# Designing an antibody Fv against a DUF2093 domain-containing protein

The target is a DUF2093 domain-containing protein from Hyphomicrobiales.

Target sequence: MNRFEGPGAKEARIRYLDGDFQVASPGSFVRCAVTGESIPLDELKYWSVARQEAYVSATVSLAREIESNPAMRKR

Starting Fv, numbered sequentially along its heavy (H:) and light (L:) chains: VH: EVQLVESGGGLVQPGGSLRLSCAASGFTSDIYWMHWVRQAPGKGLEWVAKIRADDSNTYYADSVKGRFTISADTSKNTAYLQMNSLRAEDTAVYYCSRYGEGYDYLAFAYWGQGTLVTVSS VL: DIQMTQSPSSLSASVGDRVTITCRASQDISDTLAWYQQKPGKAPKLLIYSTDNLESGVPSRFSGSRSGTDFTLTISSLQPEDFATYYCQQGNTFRYITFGQGTKVEIK

Computed backbone of the complex, before any changes:
Amino acid sequence: MNRFEGPGAKEARIRYLDGDFQVASPGSFVRCAVTGESIPLDELKYWSVARQEAYVSATVSLAREIESNPAMRKR
Amino acid sequence: EVQLVESGGGLVQPGGSLRLSCAASGFTSDIYWMHWVRQAPGKGLEWVAKIRADDSNTYYADSVKGRFTISADTSKNTAYLQMNSLRAEDTAVYYCSRYGEGYDYLAFAYWGQGTLVTVSS
Amino acid sequence: DIQMTQSPSSLSASVGDRVTITCRASQDISDTLAWYQQKPGKAPKLLIYSTDNLESGVPSRFSGSRSGTDFTLTISSLQPEDFATYYCQQGNTFRYITFGQGTKVEIK
Repeated sequence: MNRFEGPGAKEARIRYLDGDFQVASPGSFVRCAVTGESIPLDELKYWSVARQEAYVSATVSLAREIESNPAMRKR
Repeated sequence: EVQLVESGGGLVQPGGSLRLSCAASGFTSDIYWMHWVRQAPGKGLEWVAKIRADDSNTYYADSVKGRFTISADTSKNTAYLQMNSLRAEDTAVYYCSRYGEGYDYLAFAYWGQGTLVTVSS
Repeated sequence: DIQMTQSPSSLSASVGDRVTITCRASQDISDTLAWYQQKPGKAPKLLIYSTDNLESGVPSRFSGSRSGTDFTLTISSLQPEDFATYYCQQGNTFRYITFGQGTKVEIK
């Protein structure tokens, strides 16, 4: 069963904070900024405060961080 | 049928320890947050702690941080609340609870019957 | 930390009365407010989630509304089974959940 296809499923708008997040508009999921994959709020663990983006996994989050920081790309 | 059942309440002296259990059944999702909410006699509801059962990510109210530890055993669909350094103000009925799915995010649709913890000198 | 202030702390009303309970959030919480009913010796029961959505099985005499950070639970025609204590609850931030202190609705 796809938990995001029930009647009235909505994308949430989230304000990301350091170690927390705040609901700006209610919904059941957000989307990974890199892959477009839906992330239920119950499963959301990875985000960037600076970019206000959510990520589906630690791997995706790290790759996005490296991409966004020129000093890290030189490594 | 969805069911949450608490156990482990009792009488304990200040400074003592107690472990509560919350057994869940009838839920269809493997990924869920289990919460503990308590209510002191004659008082209102106070959220205590939560855990995401599949990866043991945890959060605590400031009033219990450092003294209480929430944990889960996914093979048994059971959450636990280890309560150490108990104080008189921890006397309460302890409920386990879950949010509803779908549009019920941030609202407790499921509650157990509660278990009484009394901390008395 | 988000504080929820309910008013009144208690009220007396008669069967058939319109009852209004207010909950004020200390900051913007969007629509992320729920209402619960609790009878003595029982666990709380969810009435309304996300400000104005009625939980399944809850009578239509219950309704919720919002104006800014002020939230209202209304019982349009109080019934004998509605004498209980009512709580509001927010979980707008992920880490913390807070409840209002409760409003006891008593028979007049």

Every structure here, and every gain, loss or tie in binding, is computed rather than measured.

## The CDR3 loops and CDR-H1

Design 1: What does L:Phe94Gly do in CDR-L3, given that the starting Fv has no reliable pose from which to read contacts?

Prediction: It is expected to diminish binding, so L:Phe94 stays. The pose remains uncertain, and contacts cannot explain the loss.

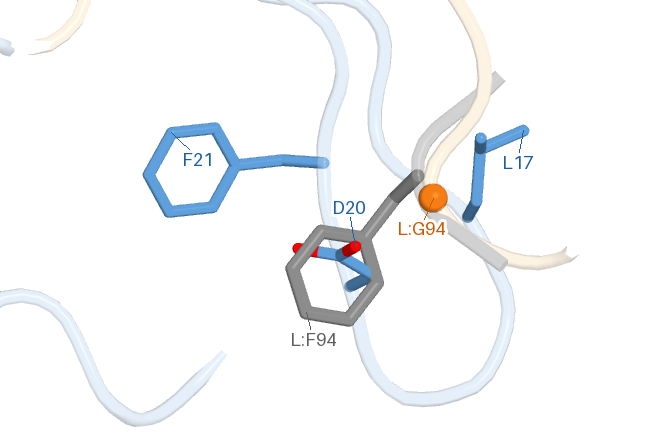
L:Phe94Gly near target Leu17, Asp20 and Phe21 (blue), with the old side chain (gray) overlaid on the pose of the new residue (orange). Dashes in these pictures mark polar contacts in a single prediction; only those that persist from model to model count as bonds in the text.

Design 2: What about H:Tyr105Lys in CDR-H3, where the tyrosine's partners are likewise unknown?

Prediction: Trading the ring for a flexible, charged side chain is predicted to diminish binding. No dependable pose shows why, and the starting Fv is retained.

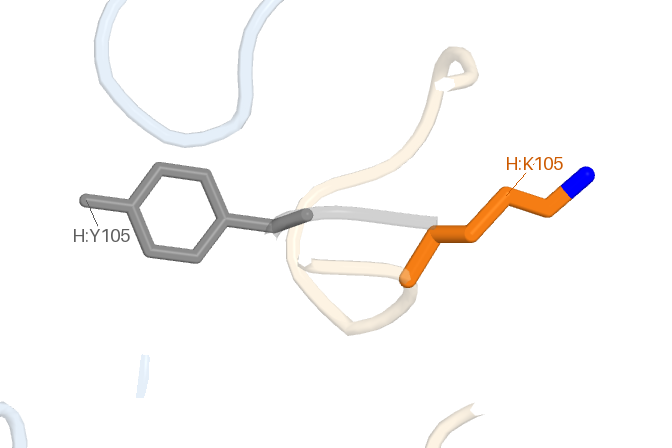
H:Tyr105Lys, with the old binder overlaid on the new pose and no target residue near enough to draw.

Design 3: What happens when H:Trp33Asn in CDR-H1 joins H:Gly102Tyr in CDR-H3, again with no known prior contacts?

Prediction: The pair is predicted to boost binding and becomes the best design so far. A pose emerges in which H:Asn33 hydrogen-bonds to and rests against target Asp42, while H:Tyr102 lies against target Arg3. A small amide may suit the acid, and the ring offers a surface for arginine, but neither change can be credited alone.

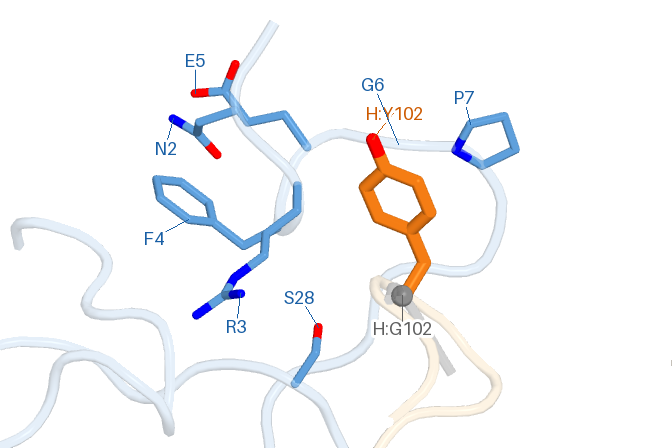
H:Gly102Tyr beside target Asn2 through Pro7 and Ser28.

## CDR-L1 and CDR-H3

Design 4: L:Ser30 hydrogen-bonds to the backbone of target Ala24. How does L:Ser30Asn compare?

Prediction: Computed binding is about the same, and the change is set aside. The asparagine bonds to the backbone of target Val23 and touches Ala24. L:Ser50 and L:Asn92 gain contacts with target Pro26 and Gln22, respectively, without evident benefit.

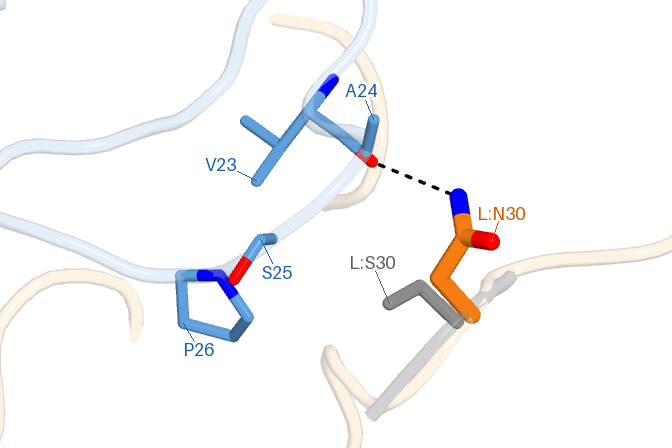
L:Ser30Asn alongside target Val23 through Pro26.

Design 5: H:Tyr103 rests against target Pro7 and Gly8. What follows from H:Tyr103Ser?

Prediction: Binding is expected to hold steady, and the tyrosine stays. Serine touches only target Gly8, suggesting that the ring's contact with Pro7 contributes little.

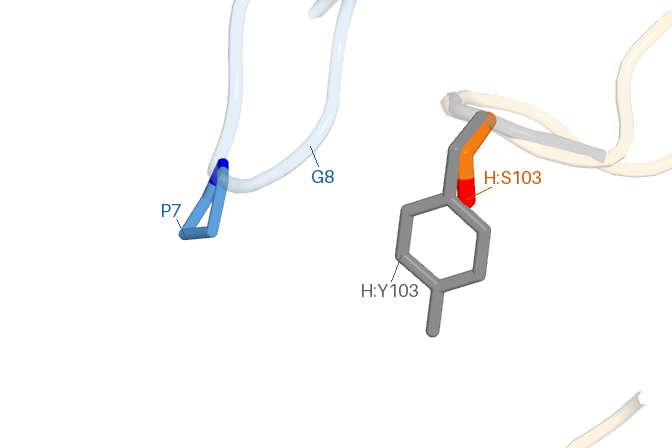
H:Tyr103Ser next to target Pro7 and Gly8.

## CDR-L3 and the surrounding loops

Design 6: L:Ser30 bonds to target Ala24, while L:Arg95 leans on target Asp20 and bonds to it through its own backbone. What do L:Ser30Asn and L:Arg95His do together?

Prediction: They are predicted to diminish binding and are dropped. The pose becomes uncertain. Since L:Ser30Asn alone is neutral, the histidine or the combination may be responsible in this setting.

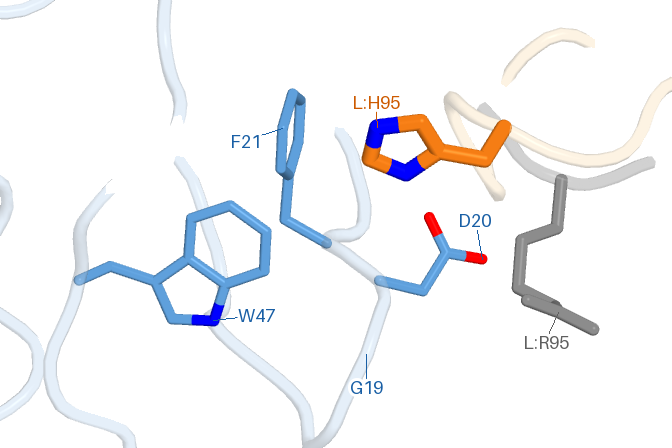
L:Arg95His with target Gly19, Asp20, Phe21 and Trp47.

Design 7: L:Gly91 has no consistent target contact, and L:Arg95 engages target Asp20. What if L:Gly91Ile accompanies L:Arg95His?

Prediction: This pairing is expected to diminish binding sharply and is discarded. No clear pose remains. A branched side chain may crowd the loop where glycine fits, though that change is not tested alone.

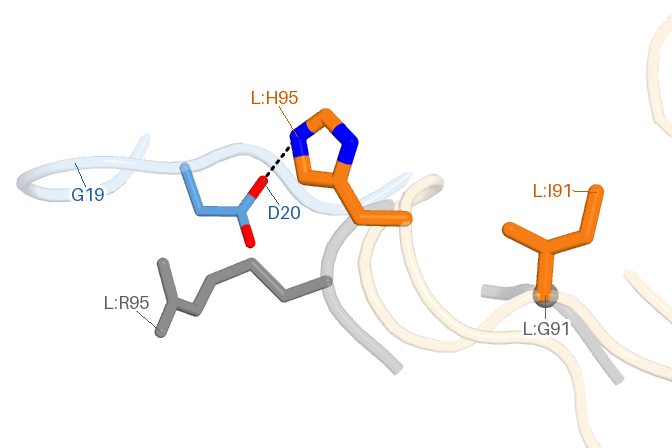
L:Gly91Ile and L:Arg95His with target Gly19 and Asp20.

Design 8: H:Tyr59 grazes target Gly19, and L:Thr32 touches target Val23. H:Tyr105 sits against target Ser28, Leu41 and Asp42, hydrogen-bonding to the last. How do H:Tyr59Glu, H:Tyr105Lys and L:Thr32Met fare?

Prediction: Together they greatly diminish modelled binding, and none is kept. The pose is unresolved. Losing the well-connected H:Tyr105 ring is a plausible cause, consistent with Design 2, but the other changes may contribute.

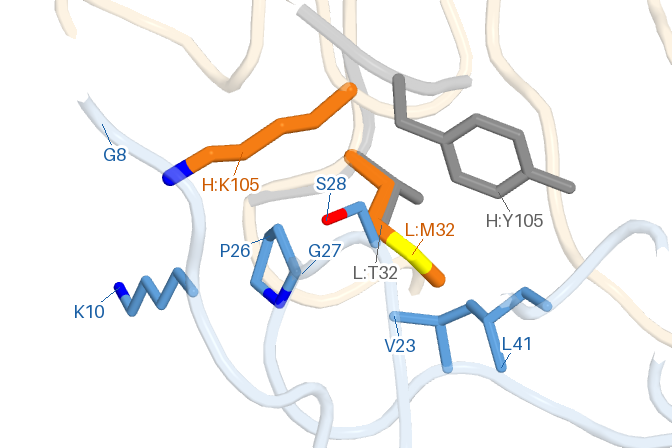
H:Tyr105Lys and L:Thr32Met overlaid on the earlier pose, near target Val23, Ser28 and Leu41.

Design 9: L:Phe94 touches target Phe21, and its backbone bonds to target Asp20. What does L:Phe94Val do?

Prediction: Valine is predicted to boost binding and is carried forward. It keeps both interactions and adds a hydrogen bond between its backbone and that of target Phe21, although L:Arg95 stops leaning on target Asp20. A smaller hydrophobic side chain may let the backbones align while preserving packing that glycine cannot supply.

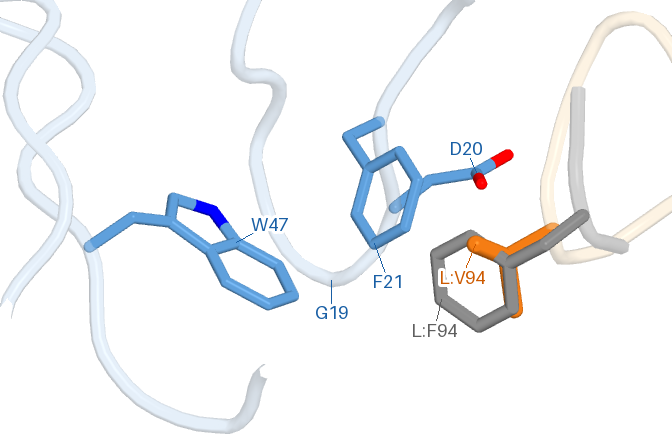
L:Phe94Val among target Gly19, Asp20, Phe21 and Trp47.

Design 10: H:Ser29 has no regular partner, H:Asn33 touches target Asp42, and H:Glu101 brushes target Ser28. What comes of H:Ser29Phe, H:Asn33Tyr and H:Glu101Thr?

Prediction: The trio is expected to diminish binding severely and is left behind. The Fv cannot be placed reliably. As in the starting Fv, H:33 carries a large aromatic residue, which might fit poorly near target Asp42, but the three effects cannot be separated.

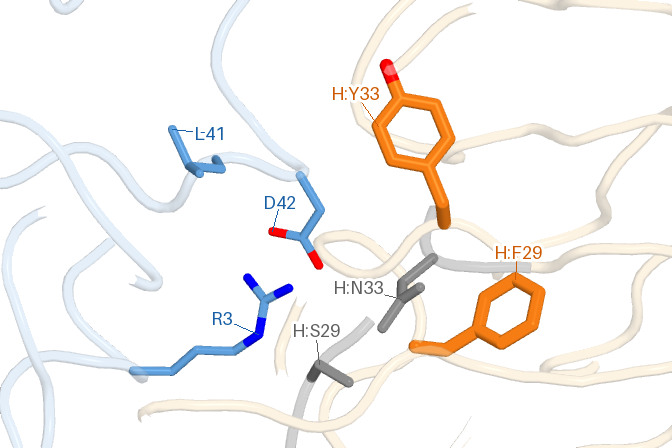
H:Asn33Tyr and H:Ser29Phe overlaid on the earlier pose, with target Arg3, Leu41 and Asp42.

Design 11: L:Val94 bonds through its backbone to target Asp20 and Phe21 and rests against the latter. How about L:Val94Leu?

Prediction: Leucine boosts computed binding, giving the best design so far. It preserves these interactions and adds packing against target Asp20. Elsewhere, L:Ser50 meets target Pro26, while H:Arg52 loses touch with target Phe21. Leucine may offer useful reach without phenylalanine's bulk.

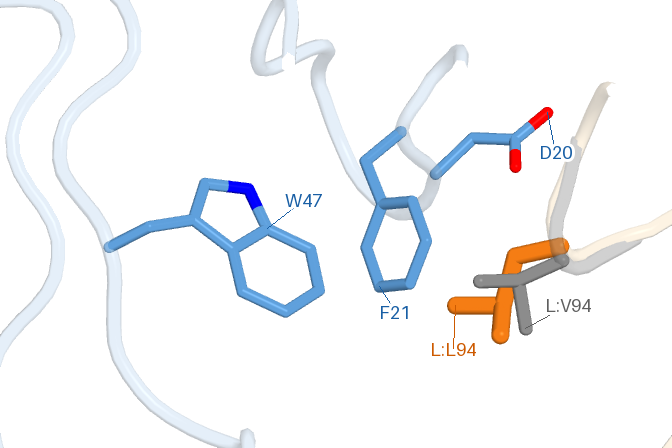
L:Val94Leu beside target Asp20, Phe21 and Trp47.

## CDR-H2 and the nearby CDR3 residues

Design 12: H:Arg52 hydrogen-bonds to the backbones of target Leu41 and Leu44, and H:Leu106 touches target Val23. What is the effect of H:Arg52Asn with H:Leu106Ile?

Prediction: They are predicted to diminish binding substantially, so neither stays. The asparagine instead touches target Asp42 and bonds to its backbone, while the isoleucine makes no lasting contact. H:Ala53 loses its backbone bond to target Asp42, and CDR-H3 loses contacts with target Gly8 and Ser28, although L:Leu94 gains target Trp47. Arginine's reach, leucine's shape or both probably help seat the heavy chain.

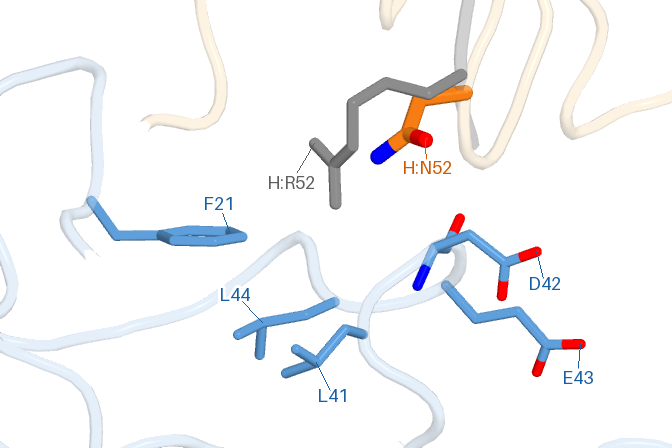
H:Arg52Asn with target Phe21 and Leu41 through Leu44.

Design 13: L:Arg95 now bonds to the backbone of target Gly19, besides touching Asp20 and bonding to it through its own backbone. What does L:Arg95His do alone?

Prediction: Modelled binding is essentially unchanged, and arginine remains. Histidine touches and hydrogen-bonds to target Asp20, perhaps offsetting the lost Gly19 bond and the lost backbone bond between L:Leu94 and target Phe21.

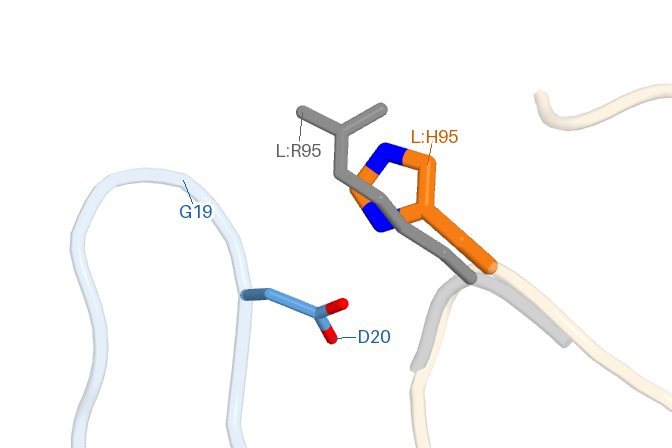
L:Arg95His next to target Gly19 and Asp20.

Design 14: H:Asp54 forms a salt bridge with target Lys45. What happens with H:Asp54Asn?

Prediction: The change is expected to diminish binding and is not adopted. Asparagine only skims the lysine. Because the old and new side chains are similar in size, the missing charge is the likely cause.

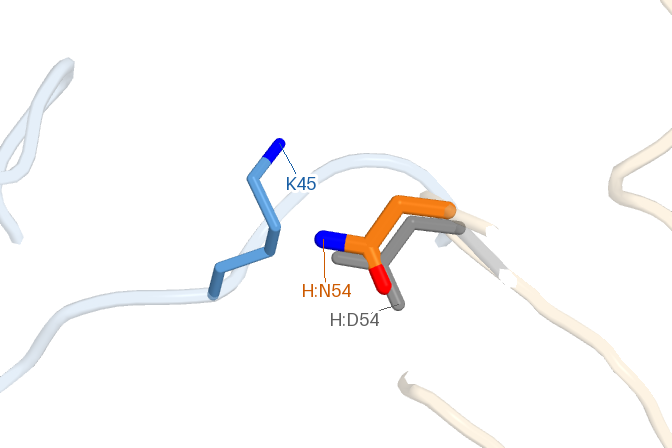
H:Asp54Asn beside target Lys45.

## The light chain along target Gln22 to Pro26

Design 15: L:Thr32 touches target Val23, while L:Asn92 hydrogen-bonds to target Gln22 and the Val23 backbone. How do L:Thr32Arg and L:Asn92Met perform?

Prediction: They diminish computed binding markedly and are rejected. No trustworthy pose remains. A long, charged arginine may fit badly against hydrophobic target Val23, though methionine's part is unknown.

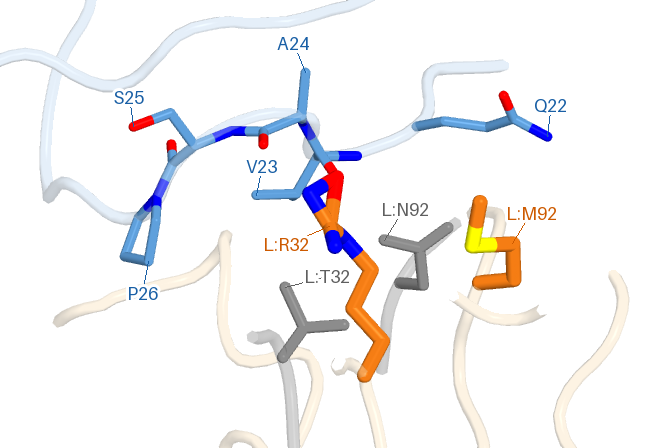
L:Thr32Arg and L:Asn92Met along target Gln22 through Pro26.

Design 16: H:Tyr103 touches target Gly8, L:Ser30 touches and bonds to target Ala24, and L:Asn92 bonds to target Gln22 and Val23. What results from H:Tyr103Ser, L:Ser30Asn and L:Asn92Phe?

Prediction: The combination is predicted to boost binding, and all three changes are kept. L:Phe92 gives up the side-chain hydrogen bonds but lies across target Gln22 and Val23, retaining the backbone pairing with Val23. L:Asn30 bonds to the backbones of target Val23 and Ala24, while H:Ser103 scarcely reaches target Gly8. H:Tyr102 gains contact with target Ala9, and L:Thr93 loses target Gln22. The new ring may help, since the other changes are individually neutral in an earlier setting, but it is never tested alone.

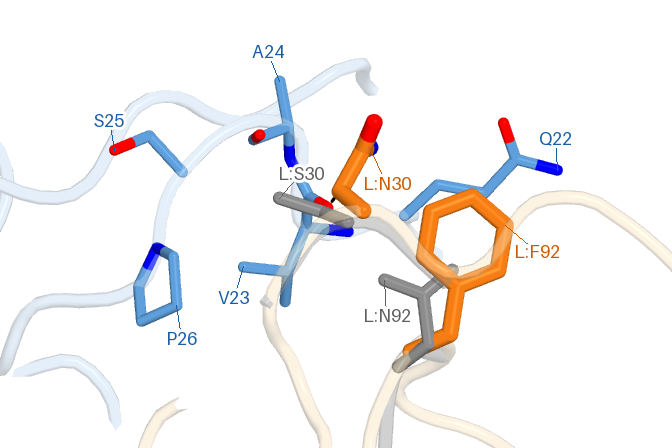
L:Asn92Phe and L:Ser30Asn along target Gln22 through Pro26.

## The whole interface

Design 16 is the best overall, carrying H:Trp33Asn, H:Gly102Tyr, H:Tyr103Ser, L:Ser30Asn, L:Asn92Phe and L:Phe94Leu. These changes are predicted to boost binding greatly over the start, with moderate confidence in the modelled interface.

Its sequence: VH: EVQLVESGGGLVQPGGSLRLSCAASGFTSDIYNMHWVRQAPGKGLEWVAKIRADDSNTYYADSVKGRFTISADTSKNTAYLQMNSLRAEDTAVYYCSRYGEYSDYLAFAYWGQGTLVTVSS VL: DIQMTQSPSSLSASVGDRVTITCRASQDINDTLAWYQQKPGKAPKLLIYSTDNLESGVPSRFSGSRSGTDFTLTISSLQPEDFATYYCQQGFTLRYITFGQGTKVEIK

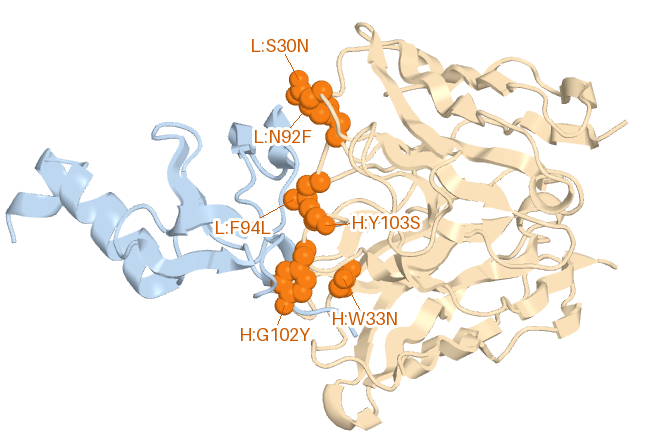
The whole complex, with the target pale blue, the binder pale orange and the changed side chains as orange spheres.

The predictions favor a light chain that pairs backbone to backbone with the target's Asp20 to Ala24 strand and covers it with hydrophobic side chains. Leucine is the best residue tried at L:94. Phenylalanine at L:92 and asparagine at L:30 are supported as part of a combination.

On the heavy chain, they favor a negative charge at H:54 for target Lys45 and tyrosine at H:105 against target Leu41 and Asp42. Grouped changes also support a small polar residue at H:33, a long hydrogen-bond donor at H:52, leucine at H:106 and an aromatic ring at H:102 near target Arg3. H:103 tolerates serine, and L:95 tolerates histidine as a lone change in the L:Leu94 design.

The predictions argue against neutralizing H:Asp54, placing lysine at H:105 or trimming L:94 to glycine. Bulky side chains at H:33, L:32 and L:91 also look best avoided, though each is judged only alongside other changes.